The target was a phage tail protein from Pseudomonas, possibly just one domain of it: METFNGKPLPSELRRLARKSIGDCASVMVLAAEALENGTAPEFKGRPLVGALQSLSTRNMGDAKAAMQVAAGSLSGELKVPSAKAQ

The starting binder was an antibody Fv: VH: QVQLVQSGAEVKKPGASVKVSCRASGYADTKLPVSWVRQAPGQGLEWMGWILPVAAFADYSQKLQGRVTMTTDTSTNTVYMELRTLQSDDTAVYYCARYDDNPDRYDDGDGFGVWGQGTTVTVSS VL: DVVMTQSPLSLPVTLGQPASISCRSSQSLEKIDGVNILNWFQQGPGQSPRRLIYKASNRASGVPDRFSGSGSGTDFTLKISRVEAEDVGVYYCMQDLQAPVTFGGGTKVEIK

Predicted complex (target, then binder):
């Protein structure tokens, strides 16, 4: 299980979502679920990883860092159908 | 654009509970949060909390923690707000509100663009 | 919590004249990218709030160009260049930079 500040990343994403509002709160909750369930939904018609990356650039501190770590973790968990062949 | 339609007015006695519904007409993205805001007669607006329907994940203002529960039924595009242990100062108009559904950009502080019509809850002895 | 303070509380205006409403926050509403997370709403009698301005200065869709917002950091202003009869009501500033979302106390605009 990926961690953040020495705690499980999904629980930290939810803690940070409670301090947030709007799309940042949504994507952090969705990322926590995706990390636990292995399925990453789209957000506003785009991959969740991309939404986390984009929204992280508009934030700072722990929220920025947690979204970046979540995006990286979810990218590493996705299978690339034609890895290296593309 | 989505419209939010709320349940009708309620009259309650102190100590009772009220459950207000907010249904999205048309397409509503369940991955976007819905907030509840209340307004006592002649007073300002007070944010109560929010729910993310797809995850049934909610958080509440500290003032109302323990008395409020927000739930969802995504099959009917409906969110609910239940306020328990009603007091006379809970008399208010209760609104659901959400950000616009903007597929071209993220809403990170754009204010609530969509509001329900309001539900009047009167608490009187 | 971010405290939002509006002034004046009541604003009687003459039709066709300008109006100006102030909002001050207890802490900066500016994000690291320089965007200020401050919104303005109008509530007519018996109506739901309607968003006028978001992110300090952006006019919401369908809002007439006589409405404008300005300011940064902790000090913000909503201006109506020429008040019309339909502009009566209560105006609220609101921050949604962080939870809890907080509103100013409101400014009642009336035609005198």
């Amino acid at each position: 299980m990926e961690t953040f500040n020495g705690k499980p990343l999904p629980s930290e994403l939810r803690r940070l979502a409670r301090k947030s509002i709007g799309d940042c709160a949504s994507v952090m909750v969705l990322a926590a679920e995706a990390l636990e369930n292995g399925t990453a939904p789209e957000f506003k018609g785009r991959p969740l990883v991309g939404a986390l990356q984009s929204l992280s650039t508009r934030n700072m501190g722990d929220a920025k860092a947690a979204m970046q770590v979540a995006a990286g973790s979810l990218s590493g968990e996705l299978k690339v159908p034609s890895a290296k062949a593309q | 654009q989505v419209q939010l339609v709320q349940s009708g007015a309620e009259v309650k006695k102190p100590g009772a509970s009220v459950k207000v519904s907010c249904r999205a007409s048309g397409y509503a993205d369940t991955k976007l949060p819905v907030s509840w805001v209340r307004q006592a007669p002649g007073q300002g607006l007070e944010w109560m909390g929010w729910i993310l329907p797809v995850a049934a994940f909610a958080d509440y203002s500290q003032k109302l923690q323990g008395r409020v529960t927000m739930t969802t039924d995504t099959s009917t595009n409906t969110v609910y707000m239940e306020l328990r242990t009603l007091q006379s100062d809970d008399t208010a108009v209760y609104y659901c509100a959400r950000y616009d559904d903007n597929p071209d950009r993220y809403d990170d502080g754009d204010g609530f663009g969509v509001w329900g019509q309001g539900t009047t809850v009167t608490v009187s002895s | 919590d971010v405290v939002m303070t509006q002034s004046p509380l009541s604003l009687p205006v003459t039709l066709g004249q300008p109006a100006s409403i102030s909002c001050r926050s207890s802490q900066s509403l500016e994000k690291i990218d320089g965007v200020n997370i401050l919104n303005w709403f109008q509530q007519g009698p018996g109506q739901s709030p309607r968003r006028l301005i978001y992110k300090a200065s952006n006019r919401a869709s369908g809002v007439p160009d006589r409405f404008s917002g300005s300011g940064s950091g902790t000090d913000f202003t909503l201006k109506i260049s020429r008040v019309e009869a339909e502009d009566v009501g209560v105006y609220y500033c609101m921050q949604d930079l962080q939870a809890p979302v907080t509103f100013g106390g409101g400014t009642k605009v009336e035609i005198k």

Residues marked heavy or light belong to the binder, numbered sequentially along each chain rather than by an antibody scheme. All structures and outcomes here were computed, and none was confirmed by experiment.

The site spanned several target helices and their connecting loops. Heavy CDR-H2 lay against target Arg18, Ser26 and Val29, and CDR-H1 reached target Leu30 and Pro41 to Phe43. CDR-H3 ran past target Asp23 and Lys44 toward Arg58. The light chain met target Lys19 and Ile21 through CDR-L3, and Arg58 and Met60 through CDR-L1.

## Step 1: heavy 104, light 33

Once heavy D104Y + light D33E was introduced, the binder was predicted to bind more tightly. The old aspartates had only grazed target Arg46 and Arg58, respectively, and neither replacement made a steady contact. Light Lys31 and Ile32 also lost their contacts with target Arg58 and Met60, so the contacts did not explain the gain. This became the current lead.

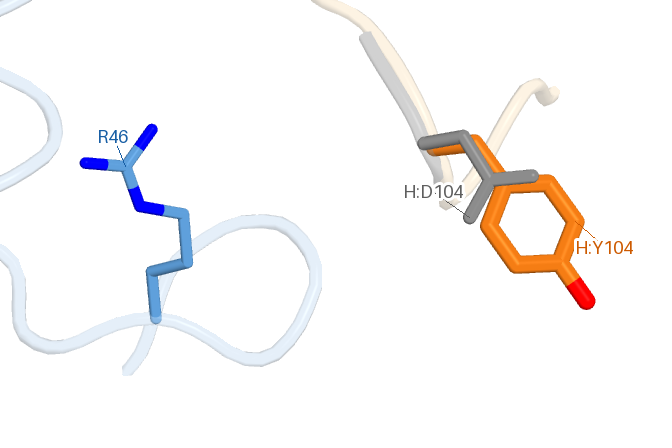
Heavy D104Y near target Arg46, with the old side chain gray, the new one orange and target residues blue. Only one of the repeated predictions is pictured each time, with dashes for its possible hydrogen bonds; some don't hold up in repeat predictions, and the text doesn't count them.

## Step 2: heavy 57 and 99

Heavy F57W + Y99R made for a far worse predicted binder, with no reliable pose. Heavy Phe57 had rested on target Arg14, Arg18 and Val29, and heavy Tyr99 on target Ile21 and Gly22. A larger ring or a new positive charge could have disturbed these patches. Both edits were dropped.

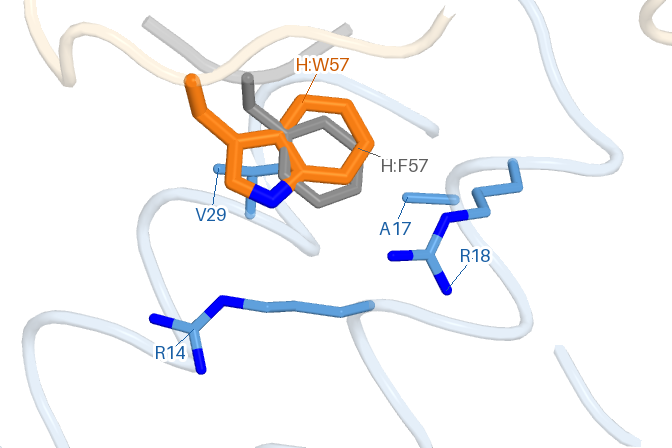
Heavy F57W with target Arg14, Ala17, Arg18 and Val29.

## Step 3: heavy 50, 58 and 107, light 101

With heavy W50H + A58W + D107K + light V101W, modelled engagement was severely impaired, and no convincing pose emerged. Heavy Trp50 had touched target Ala25, heavy Ala58 had grazed target Arg18, and light Val101 had covered target Ile21. Heavy Asp107 had formed a salt bridge with target Lys44. Charge reversal and added bulk were both plausible causes, and the set was discarded.

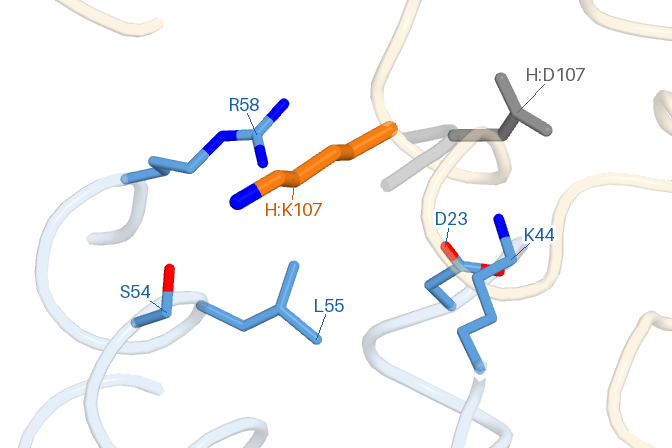
Heavy D107K laid onto the earlier pose, with target Asp23, Lys44 and Arg58.

## Step 4: light 99

Light A99L was predicted to be detrimental to binding. Leucine spread over target Lys19, Ser20 and Ile21, but alanine's backbone hydrogen bond to Lys19 disappeared, as did the contact of light Val101 with target Ile21. The extra surface apparently did not repay those losses, so alanine stayed.

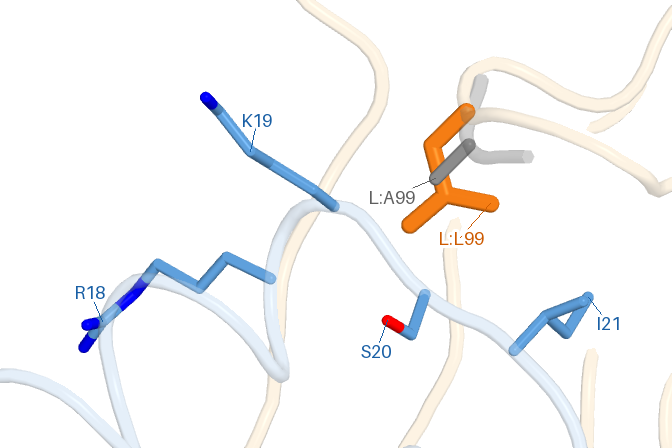
Light A99L beside target Arg18 through Ile21.

## Step 5: heavy 59

The computed outcome for heavy D59Q, compared with the current lead, was a gain. Glutamine stayed against target Arg18, replacing the salt bridge with a hydrogen bond. Heavy Trp50 gained a hydrogen bond to the target Ser20 backbone, and light Ile32 reached target Asn59. A neutral side chain costs less to strip of water, which may have helped. The edit was kept.

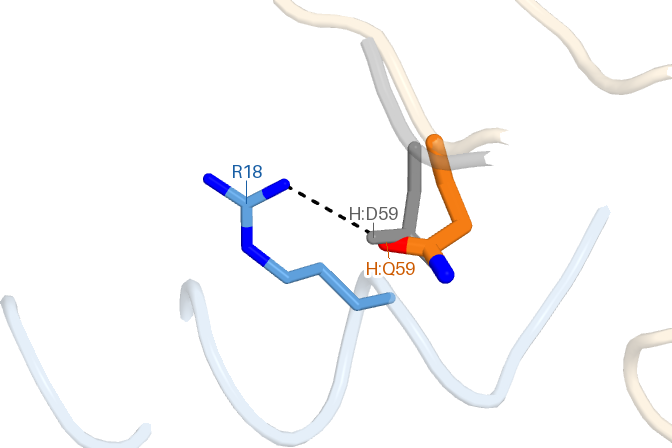
Heavy D59Q beside target Arg18.

## Step 6: light 31

Once light K31R was introduced, predicted binding was about the same. Lysine had leaned on target Asn59, whereas arginine lay against target Arg58, where close packing and charge repulsion may have cancelled. The current lead kept lysine.

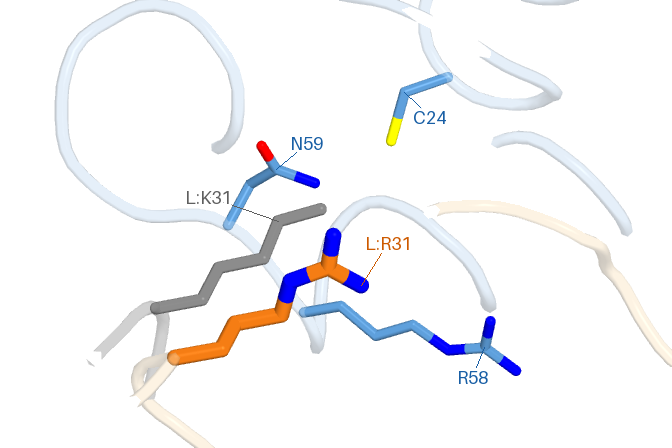
Light K31R with target Cys24, Arg58 and Asn59.

## Step 7: heavy 59

Against the target, heavy Q59V made for a better binder in the prediction. Valine gave up the hydrogen bond to target Arg18 but still pressed against it. Arginine has a nonpolar stem beneath its charged tip, and compact packing seemed to matter more here than polar pairing. Valine was carried forward.

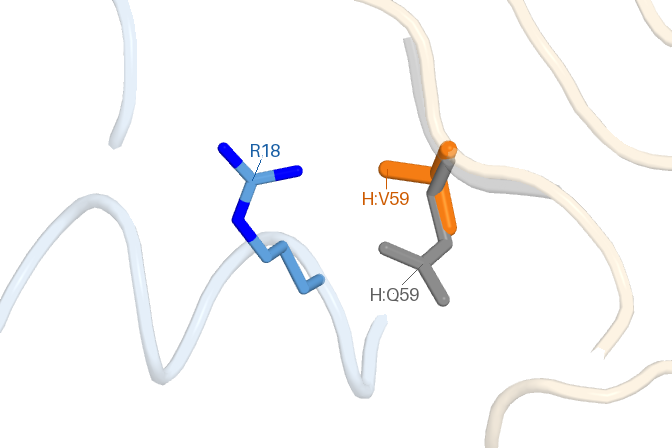
Heavy Q59V beside target Arg18.

## Step 8: heavy 99 and 108, light 31 and 99

When the binder took on heavy Y99E + D108T + light K31R + A99L, its predicted engagement was enhanced. Heavy Glu99 traded tyrosine's packing on target Ile21 and Gly22 for a salt bridge with target Lys44, despite nearby target Asp23. Heavy 108 barely reached the target before or after. Light Arg31 hydrogen-bonded to the target Arg58 backbone, while light Leu99 again gave up the backbone bond to target Lys19.

Elsewhere, heavy Tyr104 gained a backbone bond to target Lys44, and heavy Tyr106 and Asp107 lost some contact with target Asp23. Neither light edit had helped alone in earlier leads, so the heavy edits or the combination may have been responsible. All four entered the current lead.

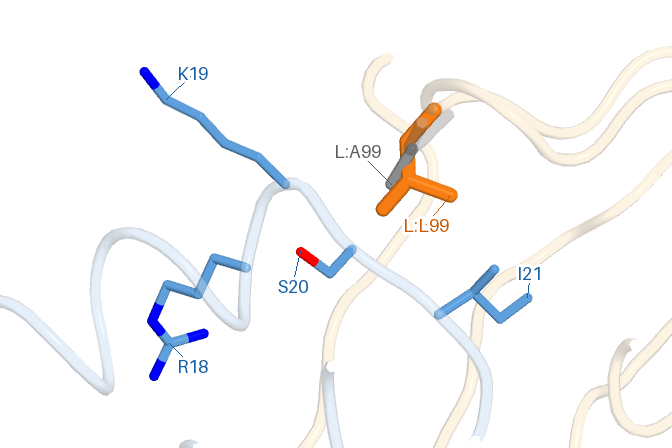
Light A99L, one of this step's edits, beside target Arg18 through Ile21.

## Step 9: heavy 32

Applied to this binder, heavy L32A was predicted to harm binding. Alanine no longer reached target Phe43, and neighbouring heavy Lys31 lost target Ser26, Leu30 and Pro41, although heavy Leu52 picked up Leu30. Leucine probably both covered the aromatic ring and braced CDR-H1, and it was retained.

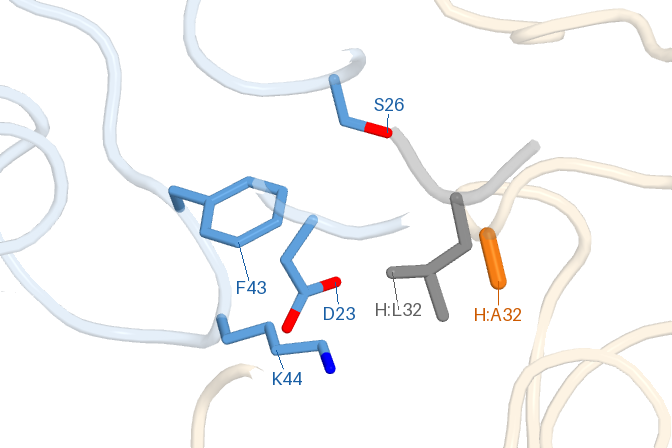
Heavy L32A with target Asp23, Ser26, Phe43 and Lys44.

## Step 10: heavy 33 and 104 to 106

The modelled outcome for heavy P33S + Y104F + R105E + Y106E was a loss. Heavy Ser33 gave up proline's contact with target Gly22, heavy Phe104 only brushed target Lys44, and neither glutamate held the target. Heavy Tyr106 had covered a broad surface including target Phe43, Ala51 and Leu55, making its removal a likely but unproven cause. None was kept.

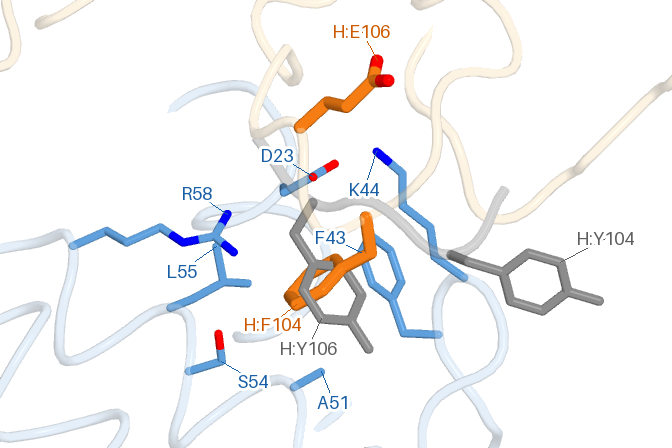
Heavy Y106E and Y104F near target Phe43, Lys44 and Leu55, with the old binder laid onto the new pose.

## Step 11: heavy 104 and 105

Once heavy Y104R + R105I was introduced, the binder was expected to be weaker. Backbone hydrogen bonds to target Lys44 and Arg46 survived, but the packing of heavy Tyr104 on target Gly45 and Arg46 vanished. That suggested a role for the ring, though the two edits could not be separated. The current lead stood.

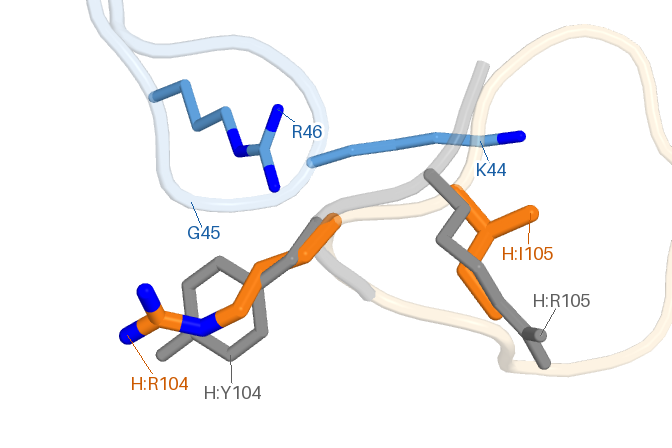
Heavy Y104R and R105I along target Lys44, Gly45 and Arg46.

## Step 12: light 32

Light I32S made for a worse predicted binder. Isoleucine had lain across target Arg58, Asn59 and Met60. Serine hydrogen-bonded to the backbone of target Thr57 through Asn59 but packed only on Met60, and light Arg31 lost its bond to target Arg58. Exposed hydrogen bonds compete with water and may have been a poor trade for nonpolar cover. Isoleucine stayed.

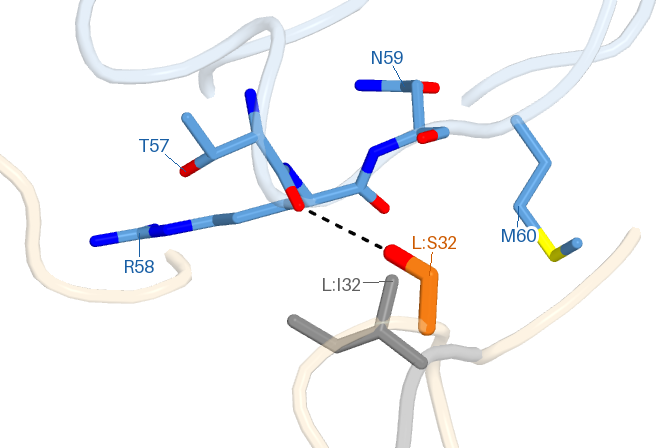
Light I32S against target Thr57 through Met60.

## Step 13: heavy 59, light 101

With heavy V59I + light V101I, computed engagement was impaired. Heavy Ile59 rested on target Arg18 as valine had, and light Ile101 made fuller contact with target Ile21. These contacts gave no clear reason for the loss, and both valines remained.

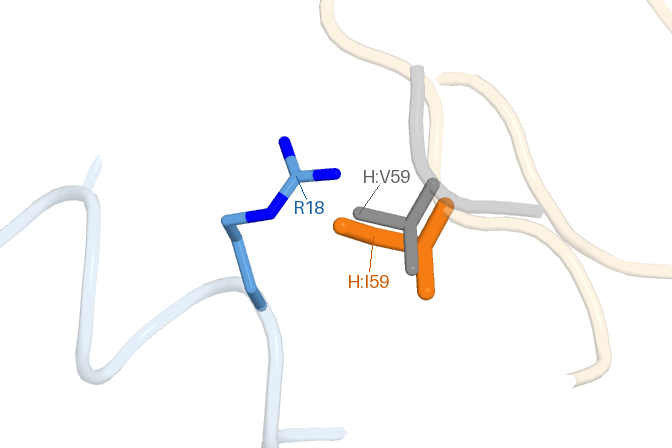
Heavy V59I beside target Arg18.

## Step 14: heavy 31, 52 and 106, light 99

Heavy K31N + L52T + Y106L + light L99I was predicted to be highly detrimental, leaving no trustworthy pose. Heavy Lys31 had spanned target Leu30 and Pro41 to Phe43, heavy Leu52 had covered target Ser26 and Val29, and light Leu99 had touched target Lys19 and Ser20. Shrinking heavy Tyr106 along with two other packing residues may have removed too much support. The set was dropped.

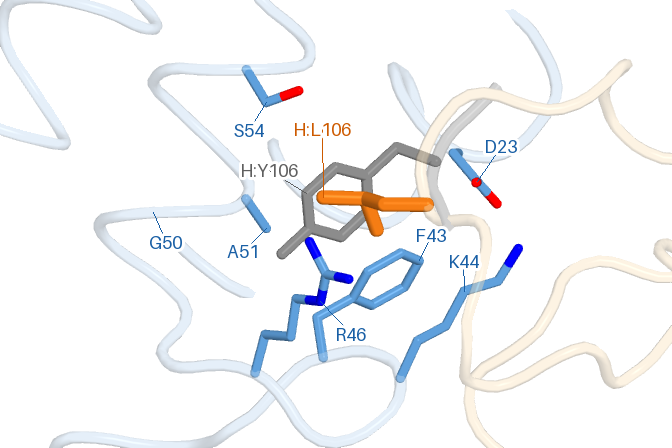
Heavy Y106L with target Phe43, Lys44, Arg46, Ala51 and Ser54.

## Step 15: heavy 52 and 57

The predicted outcome for heavy L52K + F57L was a large loss, again without a dependable pose. Both original residues had packed on target Val29. Putting a charge on that nonpolar spot while removing the ring beside target Arg14 and Arg18 plausibly undid the patch. Neither edit was adopted.

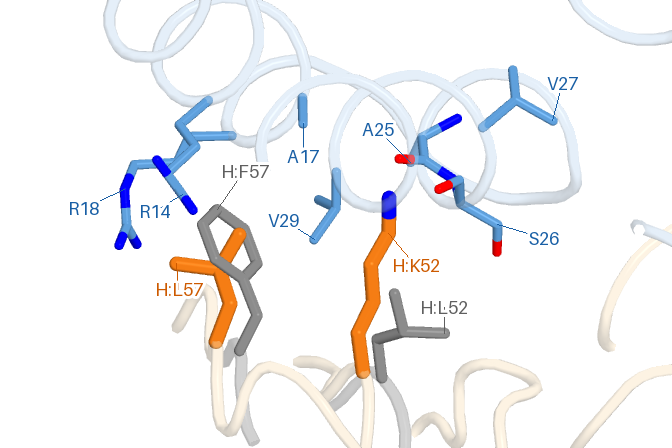
Heavy F57L and L52K laid onto the earlier pose, with target Arg14, Arg18, Ser26 and Val29.

## Step 16: heavy 102, light 31

Once heavy N102D + light R31Y was introduced, modelled binding became far weaker. Heavy 102 lost its faint touch on target Lys44, while light Tyr31 kept the contacts with target Arg58 and added target Asn59. Farther away, heavy Lys31 lost target Ser26 and Phe43, and heavy Trp50 lost its packing on target Ser20. The local contacts did not account for so large a drop. Both edits were discarded.

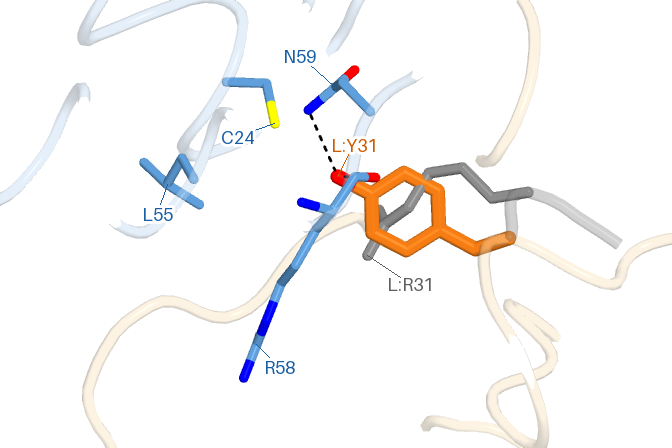
Light R31Y with target Leu55, Arg58 and Asn59.

## Step 17: heavy 57

Heavy F57W alone made for a far worse predicted binder. Tryptophan kept target Ala17, Arg18 and Val29 but lost Arg14. Heavy Ala58 lost its backbone bond to target Arg18, and heavy Trp50 and Asp107 also shed contacts. The larger ring probably fitted poorly, which may also have contributed in step 2. Phenylalanine stayed.

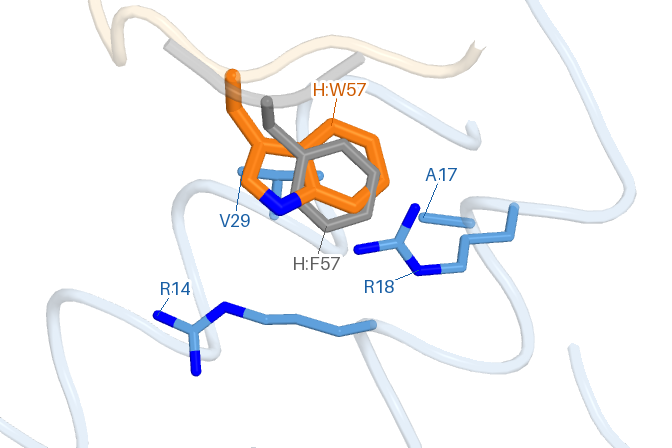
Heavy F57W with target Arg14, Ala17, Arg18 and Val29.

## The resulting design

The best design came from step 8 and carried heavy D59V + Y99E + D104Y + D108T + light K31R + D33E + A99L. It was predicted to bind far better than the start, with a confidently modelled interface.

Its sequence was: VH: QVQLVQSGAEVKKPGASVKVSCRASGYADTKLPVSWVRQAPGQGLEWMGWILPVAAFAVYSQKLQGRVTMTTDTSTNTVYMELRTLQSDDTAVYYCAREDDNPYRYDTGDGFGVWGQGTTVTVSS VL: DVVMTQSPLSLPVTLGQPASISCRSSQSLERIEGVNILNWFQQGPGQSPRRLIYKASNRASGVPDRFSGSGSGTDFTLKISRVEAEDVGVYYCMQDLQLPVTFGGGTKVEIK

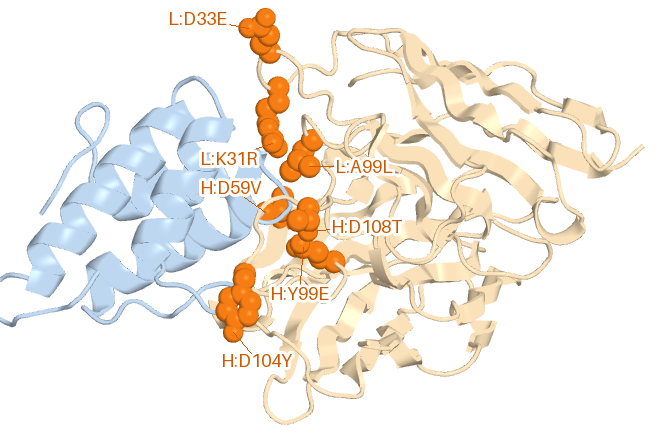
The final complex, with the target pale blue, the binder pale orange and side chains differing from the start as orange spheres.

The predictions favored closely fitted packing on this target, even beside its charged residues. The clearest preferences, from single edits, were phenylalanine over tryptophan at heavy 57 and valine over aspartate or glutamine at heavy 59, both against target Arg18. They also favored leucine over alanine at heavy 32, on target Phe43, and isoleucine over serine at light 32, across target Arg58 to Met60.

Combined edits gave less certain support for a nonpolar heavy Leu52 on target Val29, a long heavy Lys31 reaching target Phe43, and tyrosines at heavy 104 and 106 along target Lys44 to Arg46 and Ala51 to Leu55. Heavy Glu99 supplied a salt bridge to target Lys44, though its own contribution was never isolated. The predictions argued against enlarging the ring at heavy 57, trimming the main packing residues, or trading their nonpolar contacts for charges and extra hydrogen bonds.